Substitutions in a minibinder against a bacterial FMN reductase-like protein

The starting design is a 65-residue minibinder that lays two helices against its target, a bacterial NADPH-dependent FMN reductase-like domain-containing protein.

Target: MSTTYRVGYLVGSLSSTSINRALSLALKRLGAQAGLELAEIPIQPLPFYSADMDGEYPEVANAFKAAIADADAVLIVTPEYNRSVPGVLKNALDFASRPYGENAFQGKPSAVIGTSIGAVGTAVAQQHLRSILSFLASPELSQPEAYIQTTEGLISPEGEISNAGTEEFLVGWLQAFHAHIEKNLQAVSA

Starting design: QYKYKRRKNRTKSDRNAEASIGVIEYLVAQSKDPNDPLVRIDLNFWIRLTEKKYPSFDPDLDIFR

Predicted starting complex, target first:
Amino acid sequence: MSTTYRVGYLVGSLSSTSINRALSLALKRLGAQAGLELAEIPIQPLPFYSADMDGEYPEVANAFKAAIADADAVLIVTPEYNRSVPGVLKNALDFASRPYGENAFQGKPSAVIGTSIGAVGTAVAQQHLRSILSFLASPELSQPEAYIQTTEGLISPEGEISNAGTEEFLVGWLQAFHAHIEKNLQAVSA
Amino acid sequence: QYKYKRRKNRTKSDRNAEASIGVIEYLVAQSKDPNDPLVRIDLNFWIRLTEKKYPSFDPDLDIFR
Repeated sequence: MSTTYRVGYLVGSLSSTSINRALSLALKRLGAQAGLELAEIPIQPLPFYSADMDGEYPEVANAFKAAIADADAVLIVTPEYNRSVPGVLKNALDFASRPYGENAFQGKPSAVIGTSIGAVGTAVAQQHLRSILSFLASPELSQPEAYIQTTEGLISPEGEISNAGTEEFLVGWLQAFHAHIEKNLQAVSA
Repeated sequence: QYKYKRRKNRTKSDRNAEASIGVIEYLVAQSKDPNDPLVRIDLNFWIRLTEKKYPSFDPDLDIFR
């Protein structure tokens, strides 16, 4: 029998029509097949980070970090803005890693995924995220990679997938993430 | 079923949980149907977290009616 892990996920878009929010909901629907229970850790409530806050974090930032600490793993689902990480997502990562010595990503298993209407599938943003997560000492799922191209109607706003091949790929990817989480959490307890 | 309702006469303890309650409000507002099983996964995660972090938080008084 396989352990069900609780994954907190960040959606790197605040748009009400975000295709990455739709992708996150698709992953959430599929999670049970892969032994993953996906809950959103919203980034929208966060103010702009400033180091002036390090001595007295806003309570919304404390709640955000507590959610990351409570999750077994963190999944980042993101668009690619300007061939990079969206500003709102980077802001959340700054809050998660500060104050110095209180990095919530330290040792936390993670994964990145994203979708775009173009064939790039947020691959450049994901490589920037891998560099960030490496610095934060978060063991990120390195293979397989998941660069999803959203075509018209592929994923409904409610996260329903219209293509069996895409669905099968995402389930397999989530299963790989499950194995990654299990490996990293068992290594800590060993 | 979750029926979200913000409690109006908060104690000092209730105000300490206010950031987490605000996240719960945000997650409910994102959904067209707060009884959606996907929304319930979010609510269960955050209610559990909020109960652990803030001893005065009571989901039956602060969230459910």

On the binder's first helix, A19 rests against target E59 and V60, while V23, Y26 and L27 gather around target P42. On the second, F45, W46 and L49 cover an alanine-rich patch around target A67. Binder D42 forms a salt bridge with target K28, and both D42 and W46 hydrogen-bond to the target backbone at E40.

All structures and outcomes here are computed predictions, not laboratory measurements. Each mutant is built from and compared with the reference, the best design so far.

1. Q: Binder A19 lies against target E59 and V60. What does A19H do? A: Predicted binding is weaker. The histidine touches only E59, and binder W46 loses contact with target A63. The ring may be too bulky to let the helices settle as before.

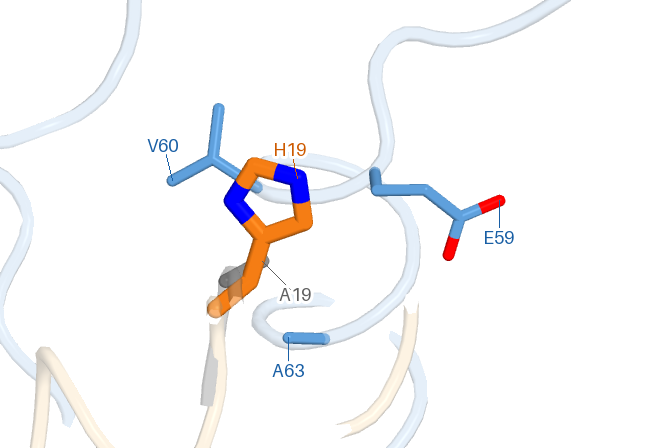
A19H beside target E59, V60 and A63, with the old side chain gray, the new one orange and target residues blue. Dashes in these pictures mark polar contacts in a single prediction; some don't hold up in repeat predictions, and the text doesn't count them.

2. Q: Binder Y26 touches target P42 and Q44, and D42 links target K28 with the E40 backbone. How does Y26M/D42T fare? A: It ranks far worse. The mutant cannot be placed reliably on the target, so its contacts are unknown. Threonine lacks the charge for a salt bridge, a plausible cause, but losing the tyrosine ring may also matter.

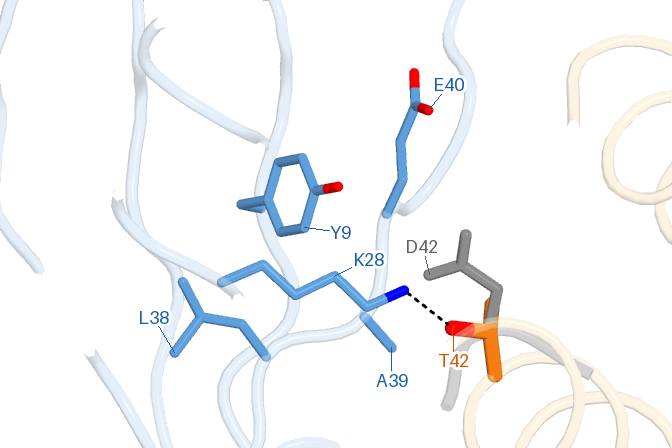
D42T with target Y9, K28, L38, A39 and E40.

3. Q: Binder I41, on the second helix, meets target K28, E37 and A39. What follows from I41M? A: Predicted binding is stronger, and this mutant becomes the reference. Methionine keeps K28 and E37 and trades A39 for target L38. Elsewhere, binder R15 gains a salt bridge to target E59, while A19 loses target V60. The flexible, unbranched chain may fit the target strand better and let the binder shift.

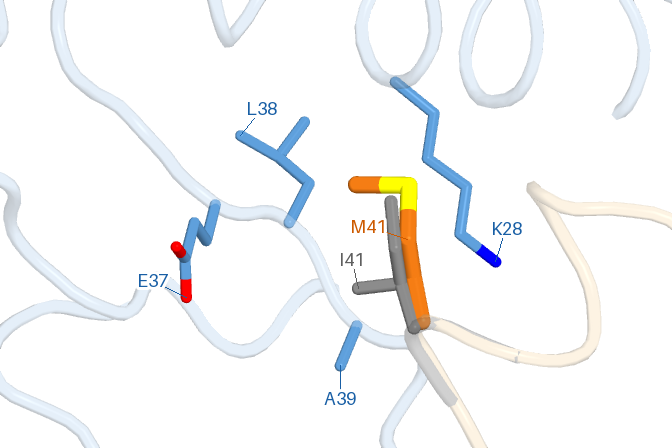
I41M with target K28, E37, L38 and A39.

4. Q: Binder R10 and S31 sit in loops, with no lasting target contact. What happens with R10P/S31A? A: Predicted binding is essentially unchanged, and the pair is not kept. Neither new residue engages the target, which probably explains the result. Binder K52 moves away from the similarly charged target R6, without evident benefit.

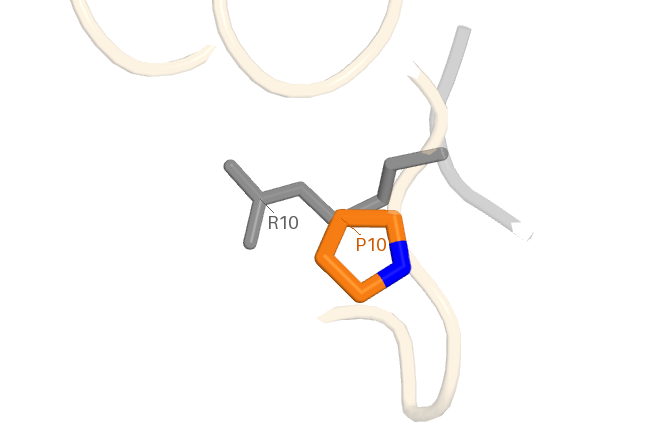
R10P, with no target residue near enough to draw.

5. Q: Binder A19 now touches only target E59, while D42 holds target K28 and the E40 backbone. What about A19V/D42Y? A: Predicted binding is greatly reduced. No dependable bound arrangement emerges. Tyrosine removes the charge and adds bulk at a polar anchor, and valine may crowd the target helix, but their effects cannot be separated.

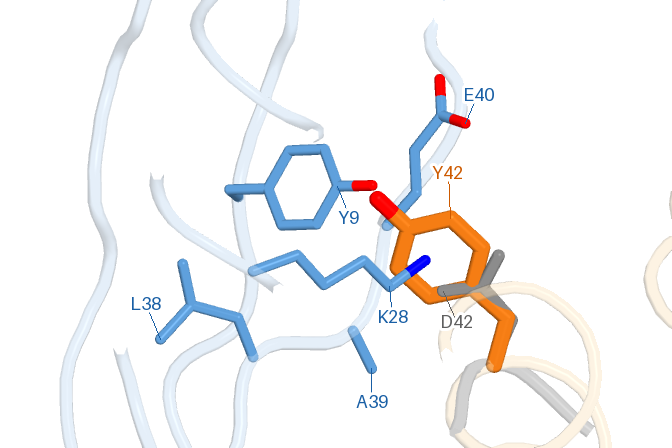
D42Y, laid onto the reference pose, with target Y9, K28, L38, A39 and E40.

6. Q: Binder L49 nestles against A66, A67 and D70 on a target helix. How does L49F compare? A: The mutant is predicted to bind more weakly. Phenylalanine reaches the same residues, but binder W46 loses target A63. The larger, rigid ring may prop its neighbor away from the surface.

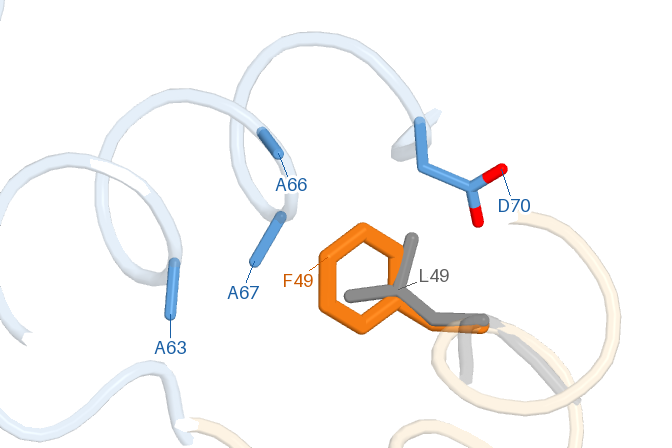
L49F with target A63, A66, A67 and D70.

7. Q: Neither binder S31, in a loop, nor D58, on the third helix, touches the target consistently. What does S31A/D58K do? A: Predicted binding is much stronger, making this the new reference. Both positions stay off the interface, while binder K53 gains contact with target A66 and K52 moves away from target R6. These contacts hardly explain so large a gain. The neutral result of R10P/S31A points toward D58K, perhaps through longer-range attraction to an acidic target surface, but D58K is not tested alone.

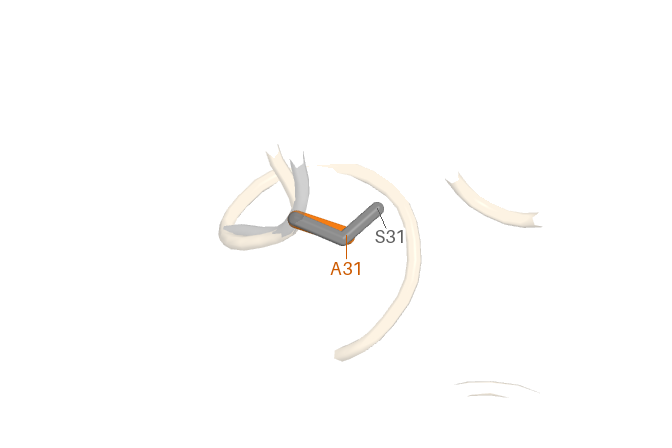
S31A, with no target residue within drawing range.

8. Q: Binder N16, on the first helix, hydrogen-bonds to target N62. What is the effect of N16D? A: It ranks about the same, so N16 stays. Aspartate preserves the hydrogen bond but brings a negative charge near target E59. Any repulsion seems too mild to matter.

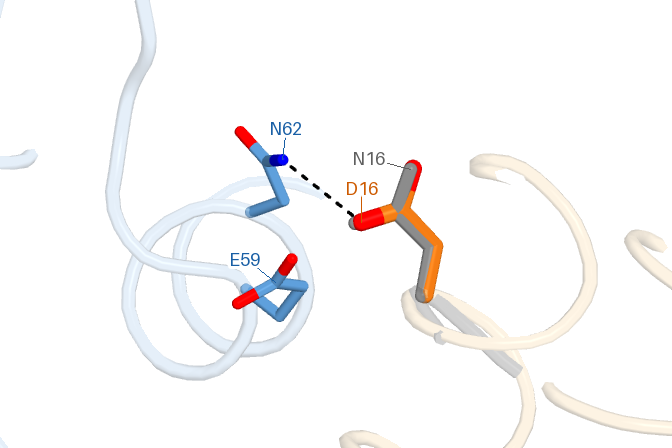
N16D with target E59 and N62.

9. Q: Binder G22 lies in the first helix without a regular target partner. What comes of G22A? A: Predicted binding is about the same, and the reference stands. Alanine finds no partner either. It generally favors helices more than glycine does, but no advantage shows here.

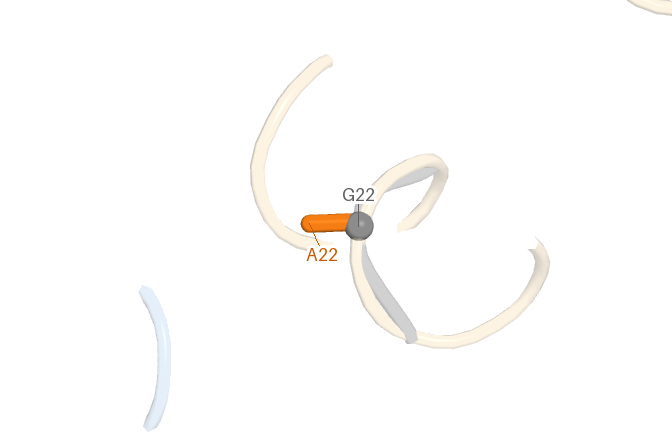
G22A, with no target residue close enough to show.

10. Q: Binder S20 only grazes target A63. How does S20H fare? A: The mutant ranks roughly level with the reference and is set aside. Histidine makes fuller contact with A63, suggesting that there is room here but little reward for filling it.

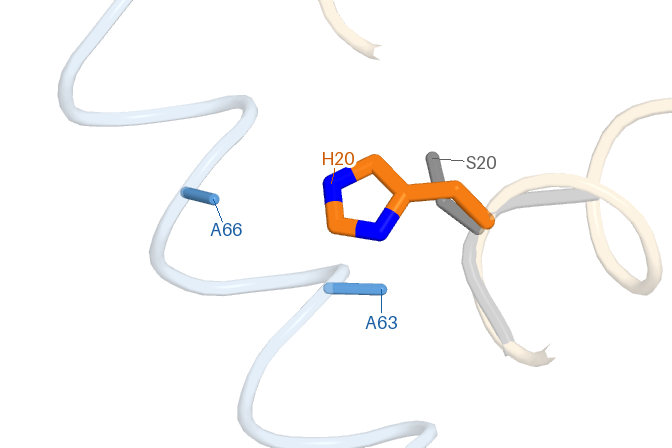
S20H with target A63 and A66.

11. Q: The methyl group of binder A19 sits against target E59. What happens with A19N? A: The substitution is predicted to destabilize the complex. Asparagine keeps E59, reaches target V60 and even hydrogen-bonds to its backbone. Fitting a larger polar group here, and stripping away its water, may cost more than the bond returns.

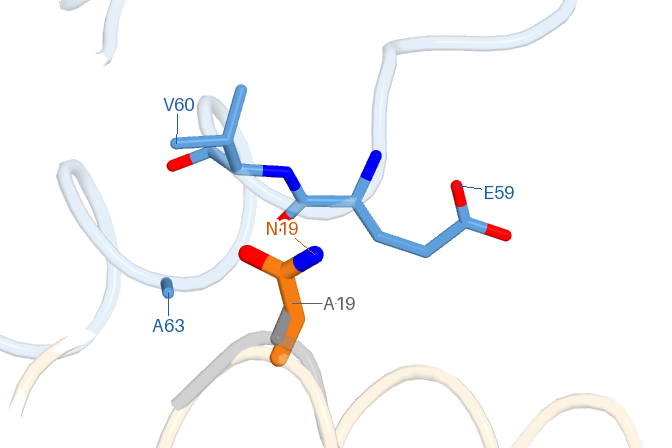
A19N with target E59, V60 and A63.

12. Q: Binder A19 touches target E59, and binder R48 leans against the similarly charged target R6. What does A19K/R48W do? A: Predicted binding is reduced. Lysine touches E59 without forming a salt bridge, and tryptophan contacts target R6 and D70 with the charge clash gone. The other results at position 19 cast suspicion on lysine, though either substitution could be responsible.

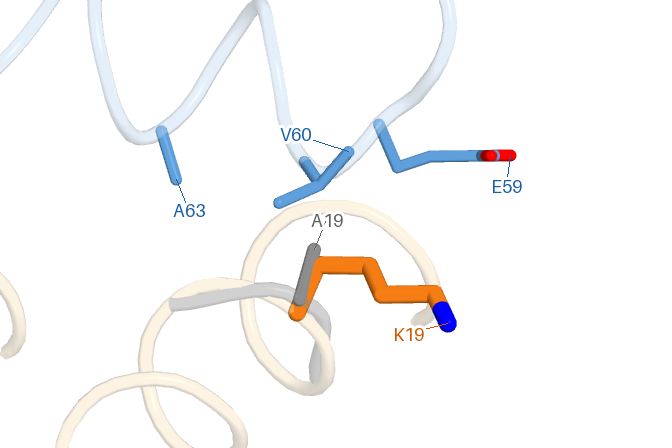
A19K with target E59, V60 and A63.

13. Q: Binder A19 offers target E59 a nonpolar side chain. How does another one, in A19L, compare? A: This mutant is predicted to bind far more weakly. Leucine still touches E59, but binder R15 loses its contact and salt bridge with that residue, and N16 loses its hydrogen bond to target N62. The extra bulk probably wedges this end of the helix away.

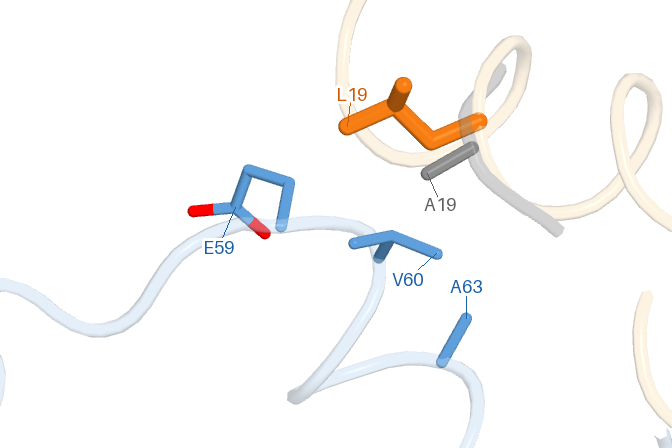
A19L with target E59, V60 and A63.

14. Q: Binder R15 forms a salt bridge with target E59, and S20 skims target A63. What follows from R15T/S20L? A: Predicted binding hardly moves, and neither substitution is kept. Threonine touches E59 without the bridge, while leucine rests against A63. Either the bridge contributes little or the added packing offsets its loss.

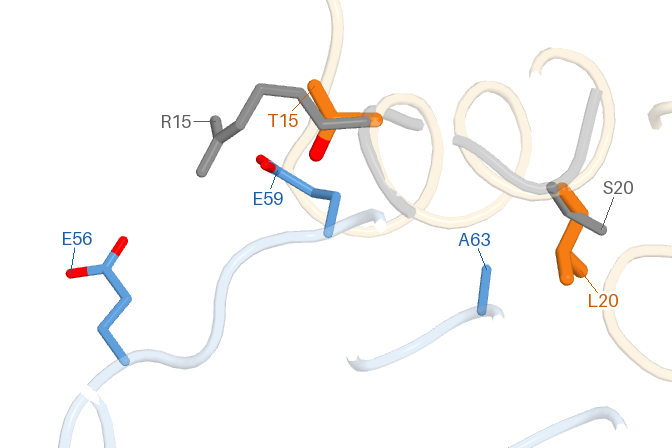
R15T/S20L with target E56, E59 and A63.

15. Q: Binder R15 pairs with target E59, and L27 contacts target P42. What is the effect of R15I/L27P? A: It ranks far worse. The prediction gives no trustworthy placement for the binder. Proline lacks the backbone hydrogen that helices use for bonding, so it may disrupt the first helix. That seems the likelier cause, since R15T/S20L tolerates losing the arginine, but isoleucine may contribute.

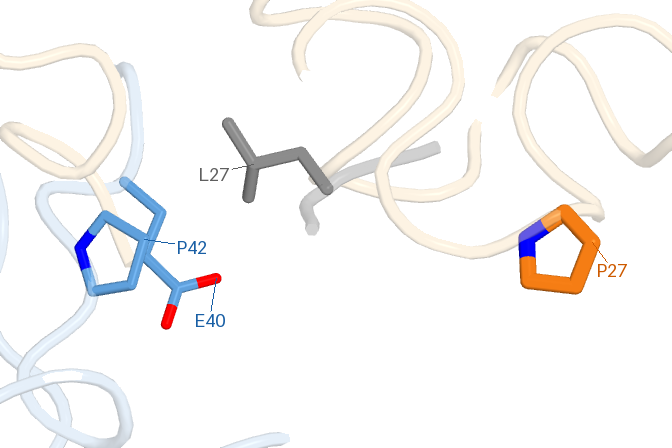
L27P, laid onto the reference pose, with target E40 and P42.

16. Q: Binder V23 sits against target P42. What does V23M do? A: Predicted binding is effectively unchanged, so valine remains. Methionine keeps P42 and extends to target P45 and F64, and binder L27 picks up target E40. The cost of ordering a flexible chain may cancel the wider contact.

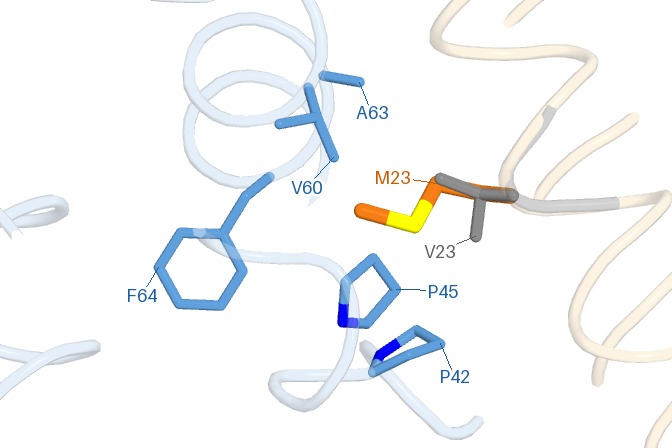
V23M with target P42, P45, V60, A63 and F64.

17. Q: Binder L27 also rests on target P42. How does L27F fare? A: It ranks alongside the reference and is not adopted. The ring touches target E40 and P42, and binder N16 settles against target N62. Binder D42 is no longer near the charge of E40, but Y26 loses its packing against target Q44. Gains and losses appear to balance.

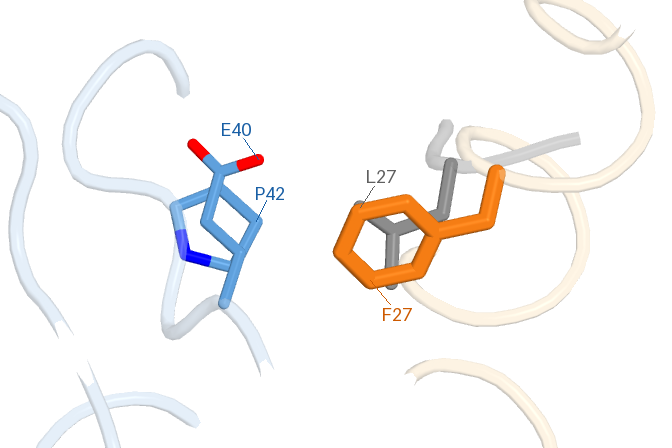
L27F with target E40 and P42.

The best design overall is mutant 7, which carries S31A/I41M/D58K and is predicted to bind far more tightly than the start, with a confidently modelled interface.

Final design: QYKYKRRKNRTKSDRNAEASIGVIEYLVAQAKDPNDPLVRMDLNFWIRLTEKKYPSFKPDLDIFR

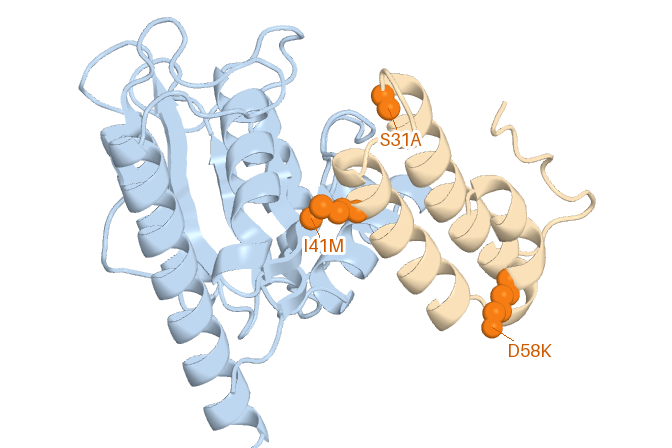
The whole final complex, with the target pale blue, the binder pale orange and the side chains changed by S31A/I41M/D58K as orange spheres.

For this target, the predictions favor a second helix with a hydrophobic face: aromatic F45 and W46 over the target's alanine-rich patch, leucine rather than phenylalanine at 49, and methionine rather than isoleucine at 41. Polar links frame that face, from binder D42 to target K28, from D42 and W46 to the target E40 backbone, and from binder K52 to target D70. Aspartate is the safest choice at 42, although both mutants that replace it carry a second substitution. The case for F45 and W46 rests on their contacts alone.

On the first helix, the predictions favor a very small side chain at binder position 19, where every mutant with something larger than alanine ranks worse. Nonpolar residues at 23 and 27 suit target P42, with some freedom in size, and positions 16, 20 and 22 tolerate the changes tried. Away from the interface, binder A31 and K58 are favored together. The things to avoid are crowding at 19 and 49, probably proline within the first helix, and assuming that extra contacts mean stronger predicted binding.